# Reshaping a minibinder for a YkgJ family cysteine cluster protein

We start with a 66-residue minibinder lying against a YkgJ family cysteine cluster protein. Every structure and outcome here comes from computation, not experiment.

The target: MPPLSPRSTPPAPAPRTAPAVTAPVQQAYERYGRQAGQWISQYQAKGGQVFCGPGCHFCCDMPIRVSLAEALITAQALTPVQAQAFEKHARAVGQNARTARDEEEFVQRHRIEISFCPLLDRATGACTQYEARPTRCRDTFSAFPAHFCACGTWESMTRREQAEYRREVARTPGTDGEVHFIAPLEHLSEPVWAAASKAMRRAWGLEVWGDFWTLTTLARDPQFMARIEAKDGRGAWSHARGRGLAHPVTLEIG

The starting binder: RYYERFWKKYDDEDDNREYYVVYERRYHNGEYEERFFLFDDDRGWHEVTDDDDDLLRLIKRLFGLD

Folding the sequences together gives this model.
Amino acid sequence: MPPLSPRSTPPAPAPRTAPAVTAPVQQAYERYGRQAGQWISQYQAKGGQVFCGPGCHFCCDMPIRVSLAEALITAQALTPVQAQAFEKHARAVGQNARTARDEEEFVQRHRIEISFCPLLDRATGACTQYEARPTRCRDTFSAFPAHFCACGTWESMTRREQAEYRREVARTPGTDGEVHFIAPLEHLSEPVWAAASKAMRRAWGLEVWGDFWTLTTLARDPQFMARIEAKDGRGAWSHARGRGLAHPVTLEIG
Amino acid sequence: RYYERFWKKYDDEDDNREYYVVYERRYHNGEYEERFFLFDDDRGWHEVTDDDDDLLRLIKRLFGLD
């Protein structure tokens, strides 16, 4: 009798391809890239500064909300080692979600206790799946030097430094007057969200949103995806719950 | 910001149940659009609108919007 390992993980099939859902989002990513590039060029021509570039990673310790359409694109790119690291990360996020009282505590604990995305190469500061990044990783740009994006920077400032930060943001073109991120570049990503929503509704009659690492792990789960494709949102939720991956903060099906 | 989403746990002492409430703010045509949601174990996620004025006022109070 061939050894049936007590391990319950036969070789995983290739992640599901779902071109009806992923193709519109991939096209929206490409259009965003062109529009953002044009906007950045004009911004820089007028003296604006963009401090994000290759190797900048200070925001890679933030929690990320995605659609399942975005998660499917990422899931297809992951190596098996990366997929295992994603599931570990997702379980830490789920534990944080169960214990945090609100968004502020959830974000703070994530940055401090869960920390950097498993895709970050800490030696180089580069994302190891750069072309498969979700929308938030593509649309976040800083008008301030990179250390302003680091966890704990605001809290380490004196009151005088915080006042100076607020004045500098208020006079920096491209900010919303409150934080050092470049707001129009985030706004330009709205069509990506719309494309994801429309594609999911058209294919499944429902939408799935939630935590990046949780949804990417579920996107690689054939039973979860079979339930979604059968338009069975309750069954998909029950399956995720049975795996310990369902929580209202990290998984939204509707 | 184009899109912001805030959530809180809310414990209703009257029925001794735990809920999640969401305030969502989206920039559209020069103005913010606001949406409110509630999640509980019985019904899942649902949007709270002016149809439930008392619940909408409670959620707004929880987020300091009243």

At the binder's tip, R1 forms a salt bridge with target E186, and Y2 rests on target H187. Along the first strand, R5 pairs with target E252, while W7 lies against the target's A100 to E103, F106 and V249. W7 and K9 also make backbone hydrogen bonds to the target. From the other strands, Y20, F39 and W45 gather around target P248.

We compare each design with the best so far, which we call the parent sequence.

## 1. R1Y

For R1Y, the model predicts impaired binding. The arginine has a salt bridge with target E186 and a backbone hydrogen bond to target D176. Tyrosine gives up both and leans on target E190 instead. These acidic partners seem to make a positive charge worthwhile, even with the target's R136 nearby.

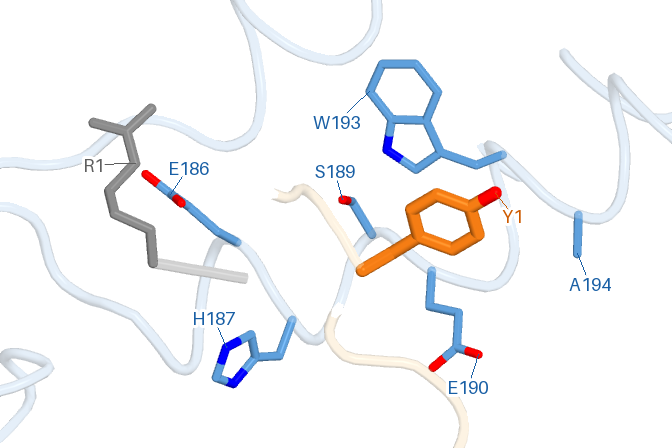
R1Y near target E186, H187 and E190, with the old binder overlaid on the new pose: old side chain gray, new one orange, target residues blue. The close-ups each come from a single predicted structure, whose polar contacts are dashed; the text counts only contacts that most of the models share.

## 2. Y2N+W7M

Carrying Y2N+W7M, the binder is expected to attach less firmly. N2 still meets target H187, but M7 keeps only target V249 from the tryptophan's broad patch. The pose shifts, and binder K9 loses its hydrogen bonds to target R98 and R101, while new ones form at target R234. A flexible methionine probably cannot replace the wide ring, though the mutations are not separated.

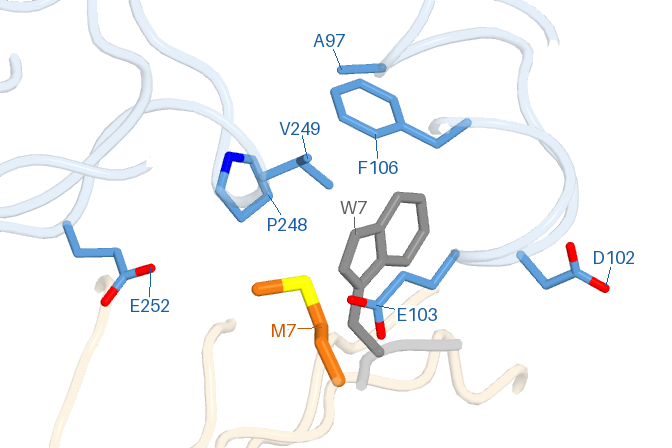
W7M beside target E103, F106 and V249.

## 3. R43G

The binder with R43G is predicted to outbind the parent sequence. The arginine has no stable target contact, and glycine merely grazes target W237. The gains lie elsewhere: binder Y3 reaches target W193, K8 forms a salt bridge with target D102, and Y27 meets target H187, although F39 and W45 lose some packing. Perhaps glycine's freer backbone lets the binder settle differently. We carry R43G forward.

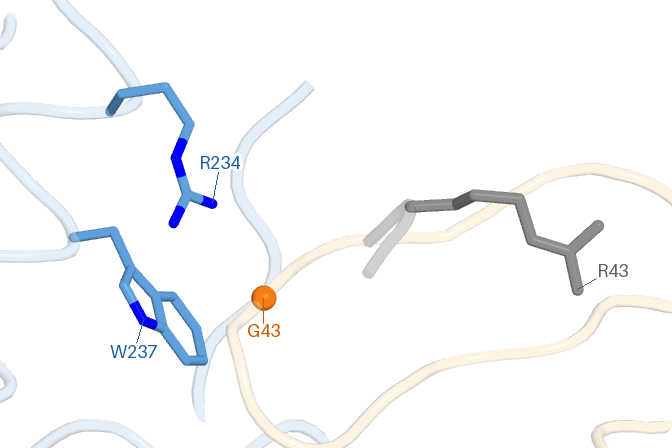
R43G near target R234 and W237, with the old binder overlaid on the new pose.

## 4. Y2A+G44I

After Y2A+G44I, the computed affinity is lower. Y2, now lying on target E186 and E190, becomes an alanine that keeps only E190. I44 adds packing against target R234, but binder D42 loses its salt bridge and backbone hydrogen bond to that arginine. Trading polar bonds for a greasy contact may be the cost, though either mutation could contribute.

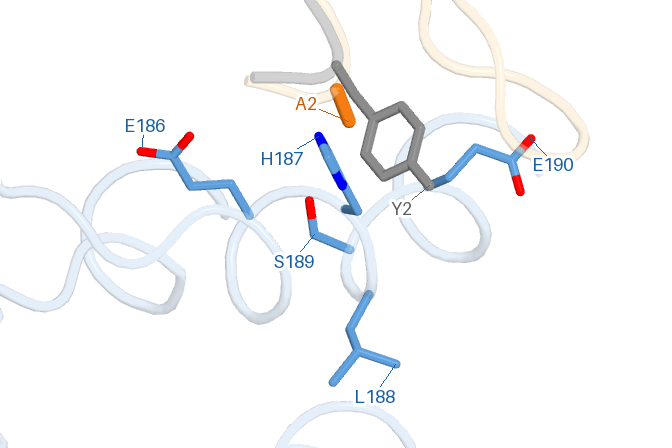
Y2A beside target E186, H187 and E190.

## 5. G43W

We set the G43W variant against the parent sequence, and its modelled binding is inferior. The tryptophan finds no lasting partner. Binder F39 and W45 recover some packing, but Y27 leaves target H187 and D42 loses its salt bridge to target R234. With glycine ahead of both arginine and tryptophan, I infer that this position is better off without bulk.

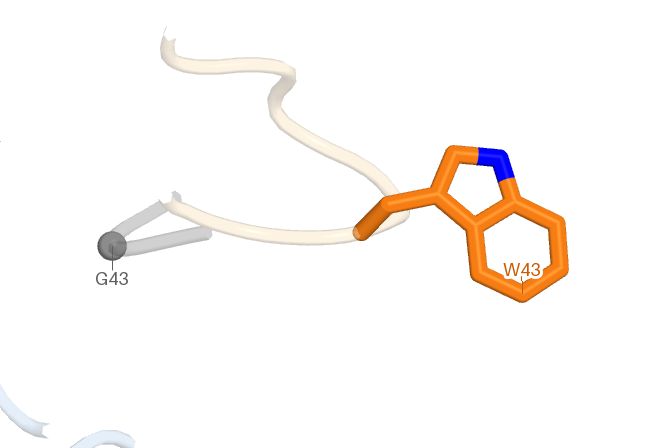
G43W, with the old binder overlaid on the new pose and no target residue close enough to draw.

## 6. R5N

Incorporating R5N is predicted to reduce affinity. Asparagine still touches target R65 and removes the positive charge beside it, but it also gives up the salt bridge to target E252. That attraction apparently outweighs the repulsion, and new packing between binder W45 and target G254 does not compensate.

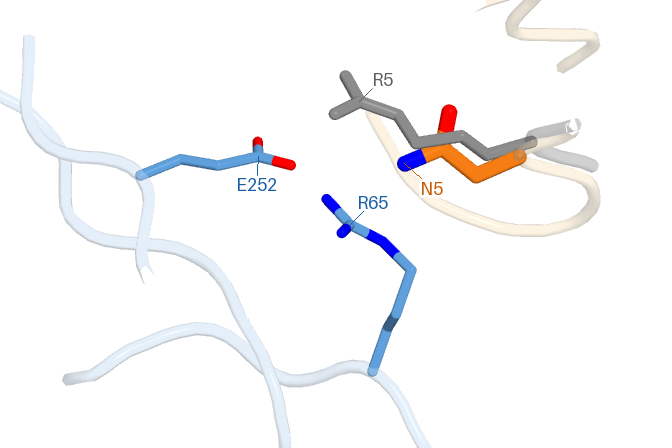
R5N with target R65 and E252.

## 7. D42E+W45E

For D42E+W45E, the model gives greatly impaired binding. D42 forms salt bridges with target R234 and R241, and backbone hydrogen bonds with target R234 and W237. Glutamate has the same charge, yet keeps only the W237 bond, suggesting that side-chain length matters. E45 also loses the tryptophan's light touch on target I253 and G254, so we cannot assign the whole drop to position 42.

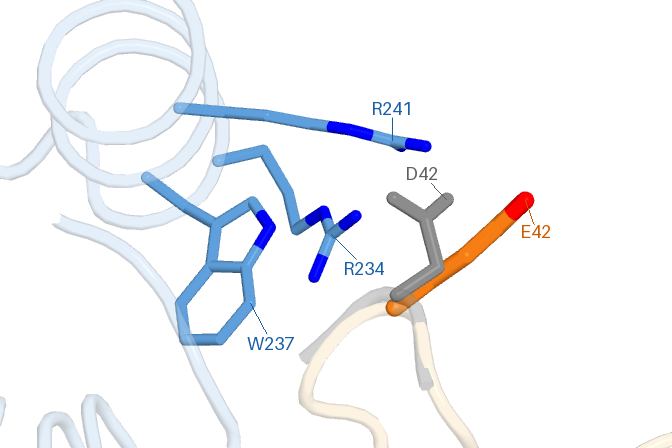
D42E facing target R234, W237 and R241.

## 8. Y2D+K8N

Carrying Y2D+K8N, the binder should attach about as firmly, according to the model. D2 trades packing on target E186 and E190 for a hydrogen bond to target H187. N8 loses the salt bridge to target D102, and binder Y27 leaves H187, while R1 gains contact with target D176 and F181. The gains and losses may simply cancel.

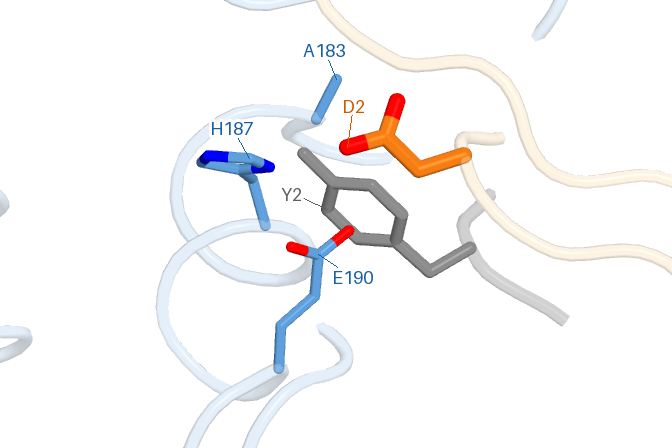
Y2D near target H187 and E190, with the old binder overlaid on the new pose.

## 9. Y3W+W7N

The binder with Y3W+W7N is predicted to fall far short of the parent sequence. Beforehand, Y3 lies on target W193, and W7 covers the patch around target F106. Afterwards, the model cannot place the binder reliably, so we have no new contacts to read. Losing the large ring at position 7 is a plausible cause, as in design 2, but Y3W may share responsibility.

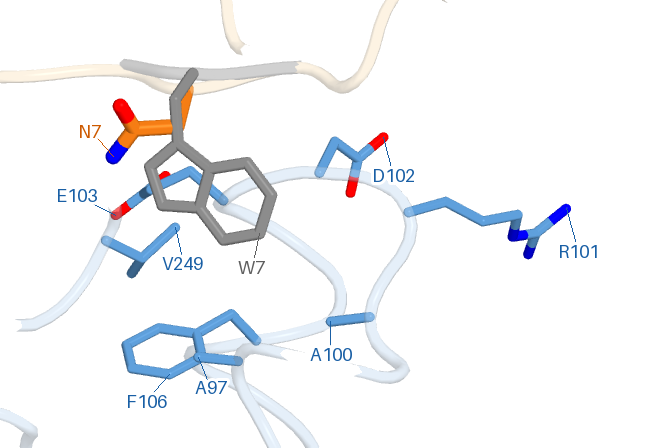
W7N laid onto the earlier design's pose, near target R101, E103, F106 and V249.

## 10. Y27W+G44N

After Y27W+G44N, the predicted affinity is higher. W27 rests on target H187 as the tyrosine does, but offers a larger ring. N44 adds a hydrogen bond to target R234 where glycine has no steady contact, and binder D42 gains one to target W237. An amide seems well suited to accepting a bond from arginine, though we cannot divide the credit. Both mutations join the parent sequence.

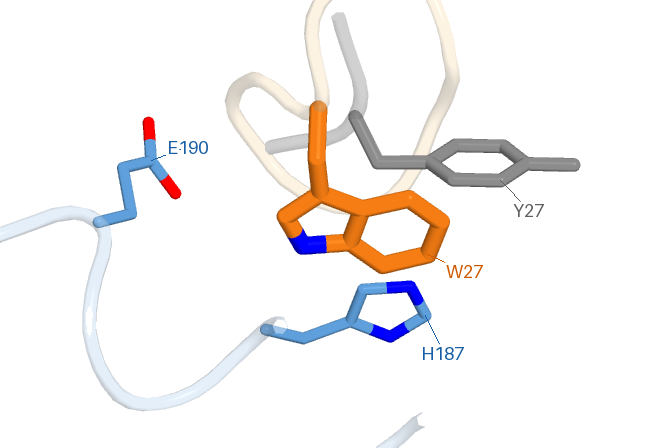
Y27W beside target H187 and E190.

## 11. Y2A+K9R

Set against the parent sequence, the Y2A+K9R variant is practically indistinguishable in modelled binding. Y2, which now touches target W193, gives way to an alanine on target E190. R9 keeps the lysine's bonds to the target backbone at R98 and R101 and adds A97 and A100. Binder R1 and Y3 gain contacts, while H28 loses its hydrogen bond to E190. Extra hydrogen bonds at one position need not mean a net gain.

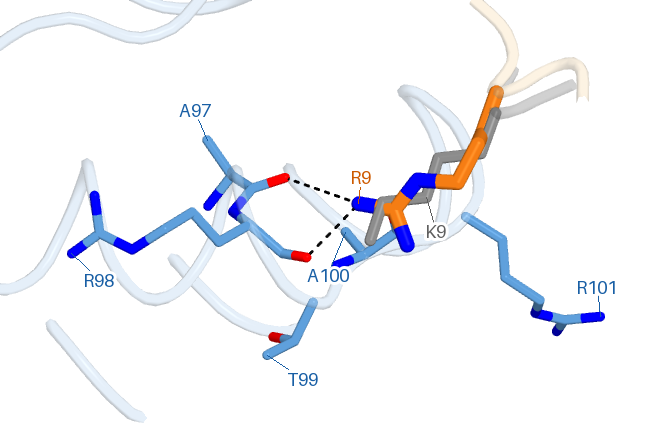
K9R along target A97, R98, A100 and R101.

## 12. K9R+D52Y

Incorporating K9R+D52Y is expected to reduce affinity sharply. R9 still bonds to the target backbone but no longer packs against target R101, and binder W45 loses its hydrogen bond to target I253. Neither aspartate nor tyrosine at position 52 holds a target contact. Since K9R is tolerated in design 11, suspicion falls on D52Y, but the contacts do not explain so large a drop.

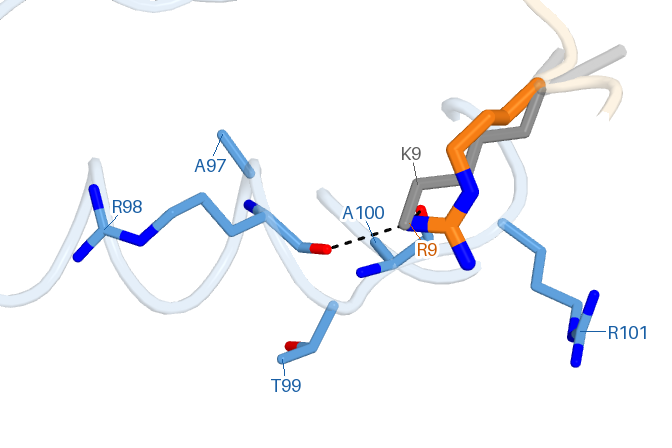
K9R beside target R98, A100 and R101.

## 13. R5E+F39H+D40V

For R5E+F39H+D40V, the model predicts severely impaired binding. E5 gains a salt bridge to target R65 but now faces the like charge of target E252. H39 keeps target P248 and loses E252, and V40 gives up a faint touch on P248. Binder D42 also loses bonds to target R234 and W237. The result fits a preference for pairing with E252, though all three mutations may contribute.

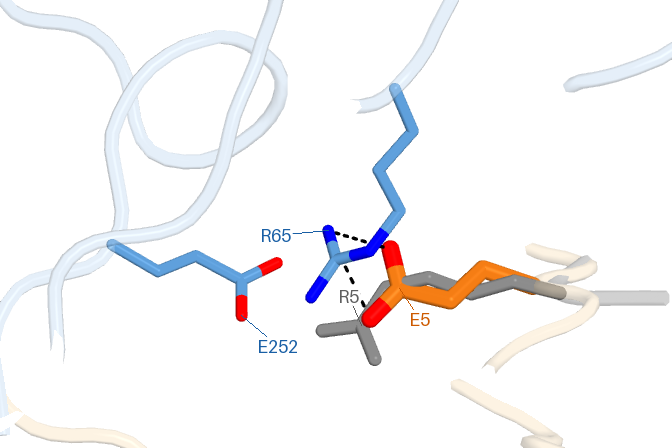
R5E with target R65 and E252.

## 14. Y2A+F6K+H46F

Carrying Y2A+F6K+H46F, the binder is predicted to attach more firmly. Position 2 leaves target W193, and the alanine settles against target E186 and H187, with a backbone hydrogen bond to E186. Binder R1 gains contacts with target T140, D176 and F181. Position 6 only brushes target E103 before and after, and position 46 stays off the interface.

A smaller residue may let the tip sit closer, but Y2A also appears in designs 4 and 11 without a predicted gain, so it cannot take the credit alone. We keep all three mutations.

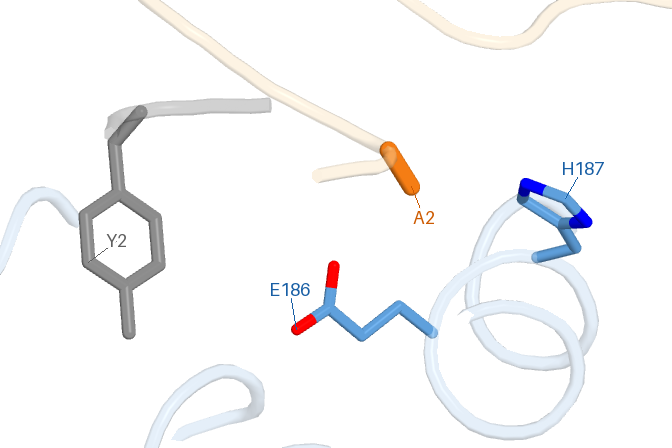
Y2A beside target E186 and H187, with the old binder overlaid on the new pose.

## 15. Y3F

The binder with Y3F roughly matches the parent sequence in predicted binding. Y3 now lies on target R65 and hydrogen-bonds to it. Phenylalanine keeps the packing without that bond, and binder R1 loses its bond to target T140. The hydroxyl appears dispensable, and the parent sequence stays as it is.

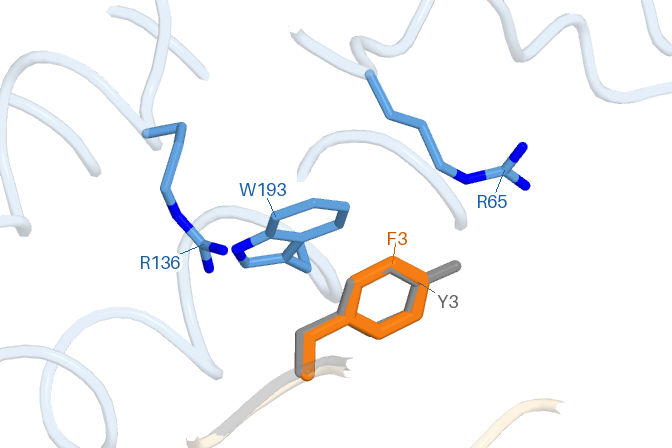
Y3F near target R65, R136 and W193.

## What this target asks of a binder

The best overall is design 14, which carries Y2A+F6K+Y27W+R43G+G44N+H46F. Its interface is modelled with confidence, and its predicted binding is far better than that of the starting design.

The final binder: RAYERKWKKYDDEDDNREYYVVYERRWHNGEYEERFFLFDDDGNWFEVTDDDDDLLRLIKRLFGLD

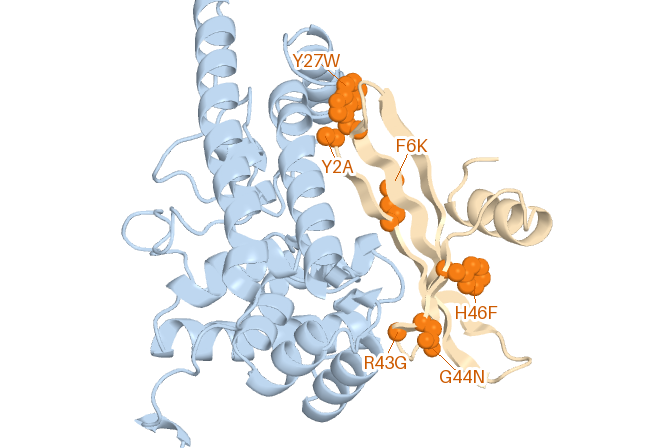
The whole final complex, with the target pale blue, the binder pale orange and the side chains that differ from the start as orange spheres.

The predictions favor arginine at binder positions 1 and 5, paired with target E186 and E252. They favor the broad ring of W7 on the patch around target F106, with a long basic residue at 9 bonding to the target backbone. Aromatic rings supply further packing: position 3 on target R65, W27 on target H187, and Y20 and F39 around target P248, though Y20 is untested.

Facing target R234, W237 and R241, the predictions favor the short acid D42, followed by glycine at 43 and a polar asparagine at 44. Position 2 can be small in the right company.

They argue against removing the charge at 1 or 5 and against bulk at 43. More tentatively, since these mutations come in combinations, they discourage shrinking W7, lengthening D42, or introducing isoleucine at 44, glutamate at 45 or tyrosine at 52.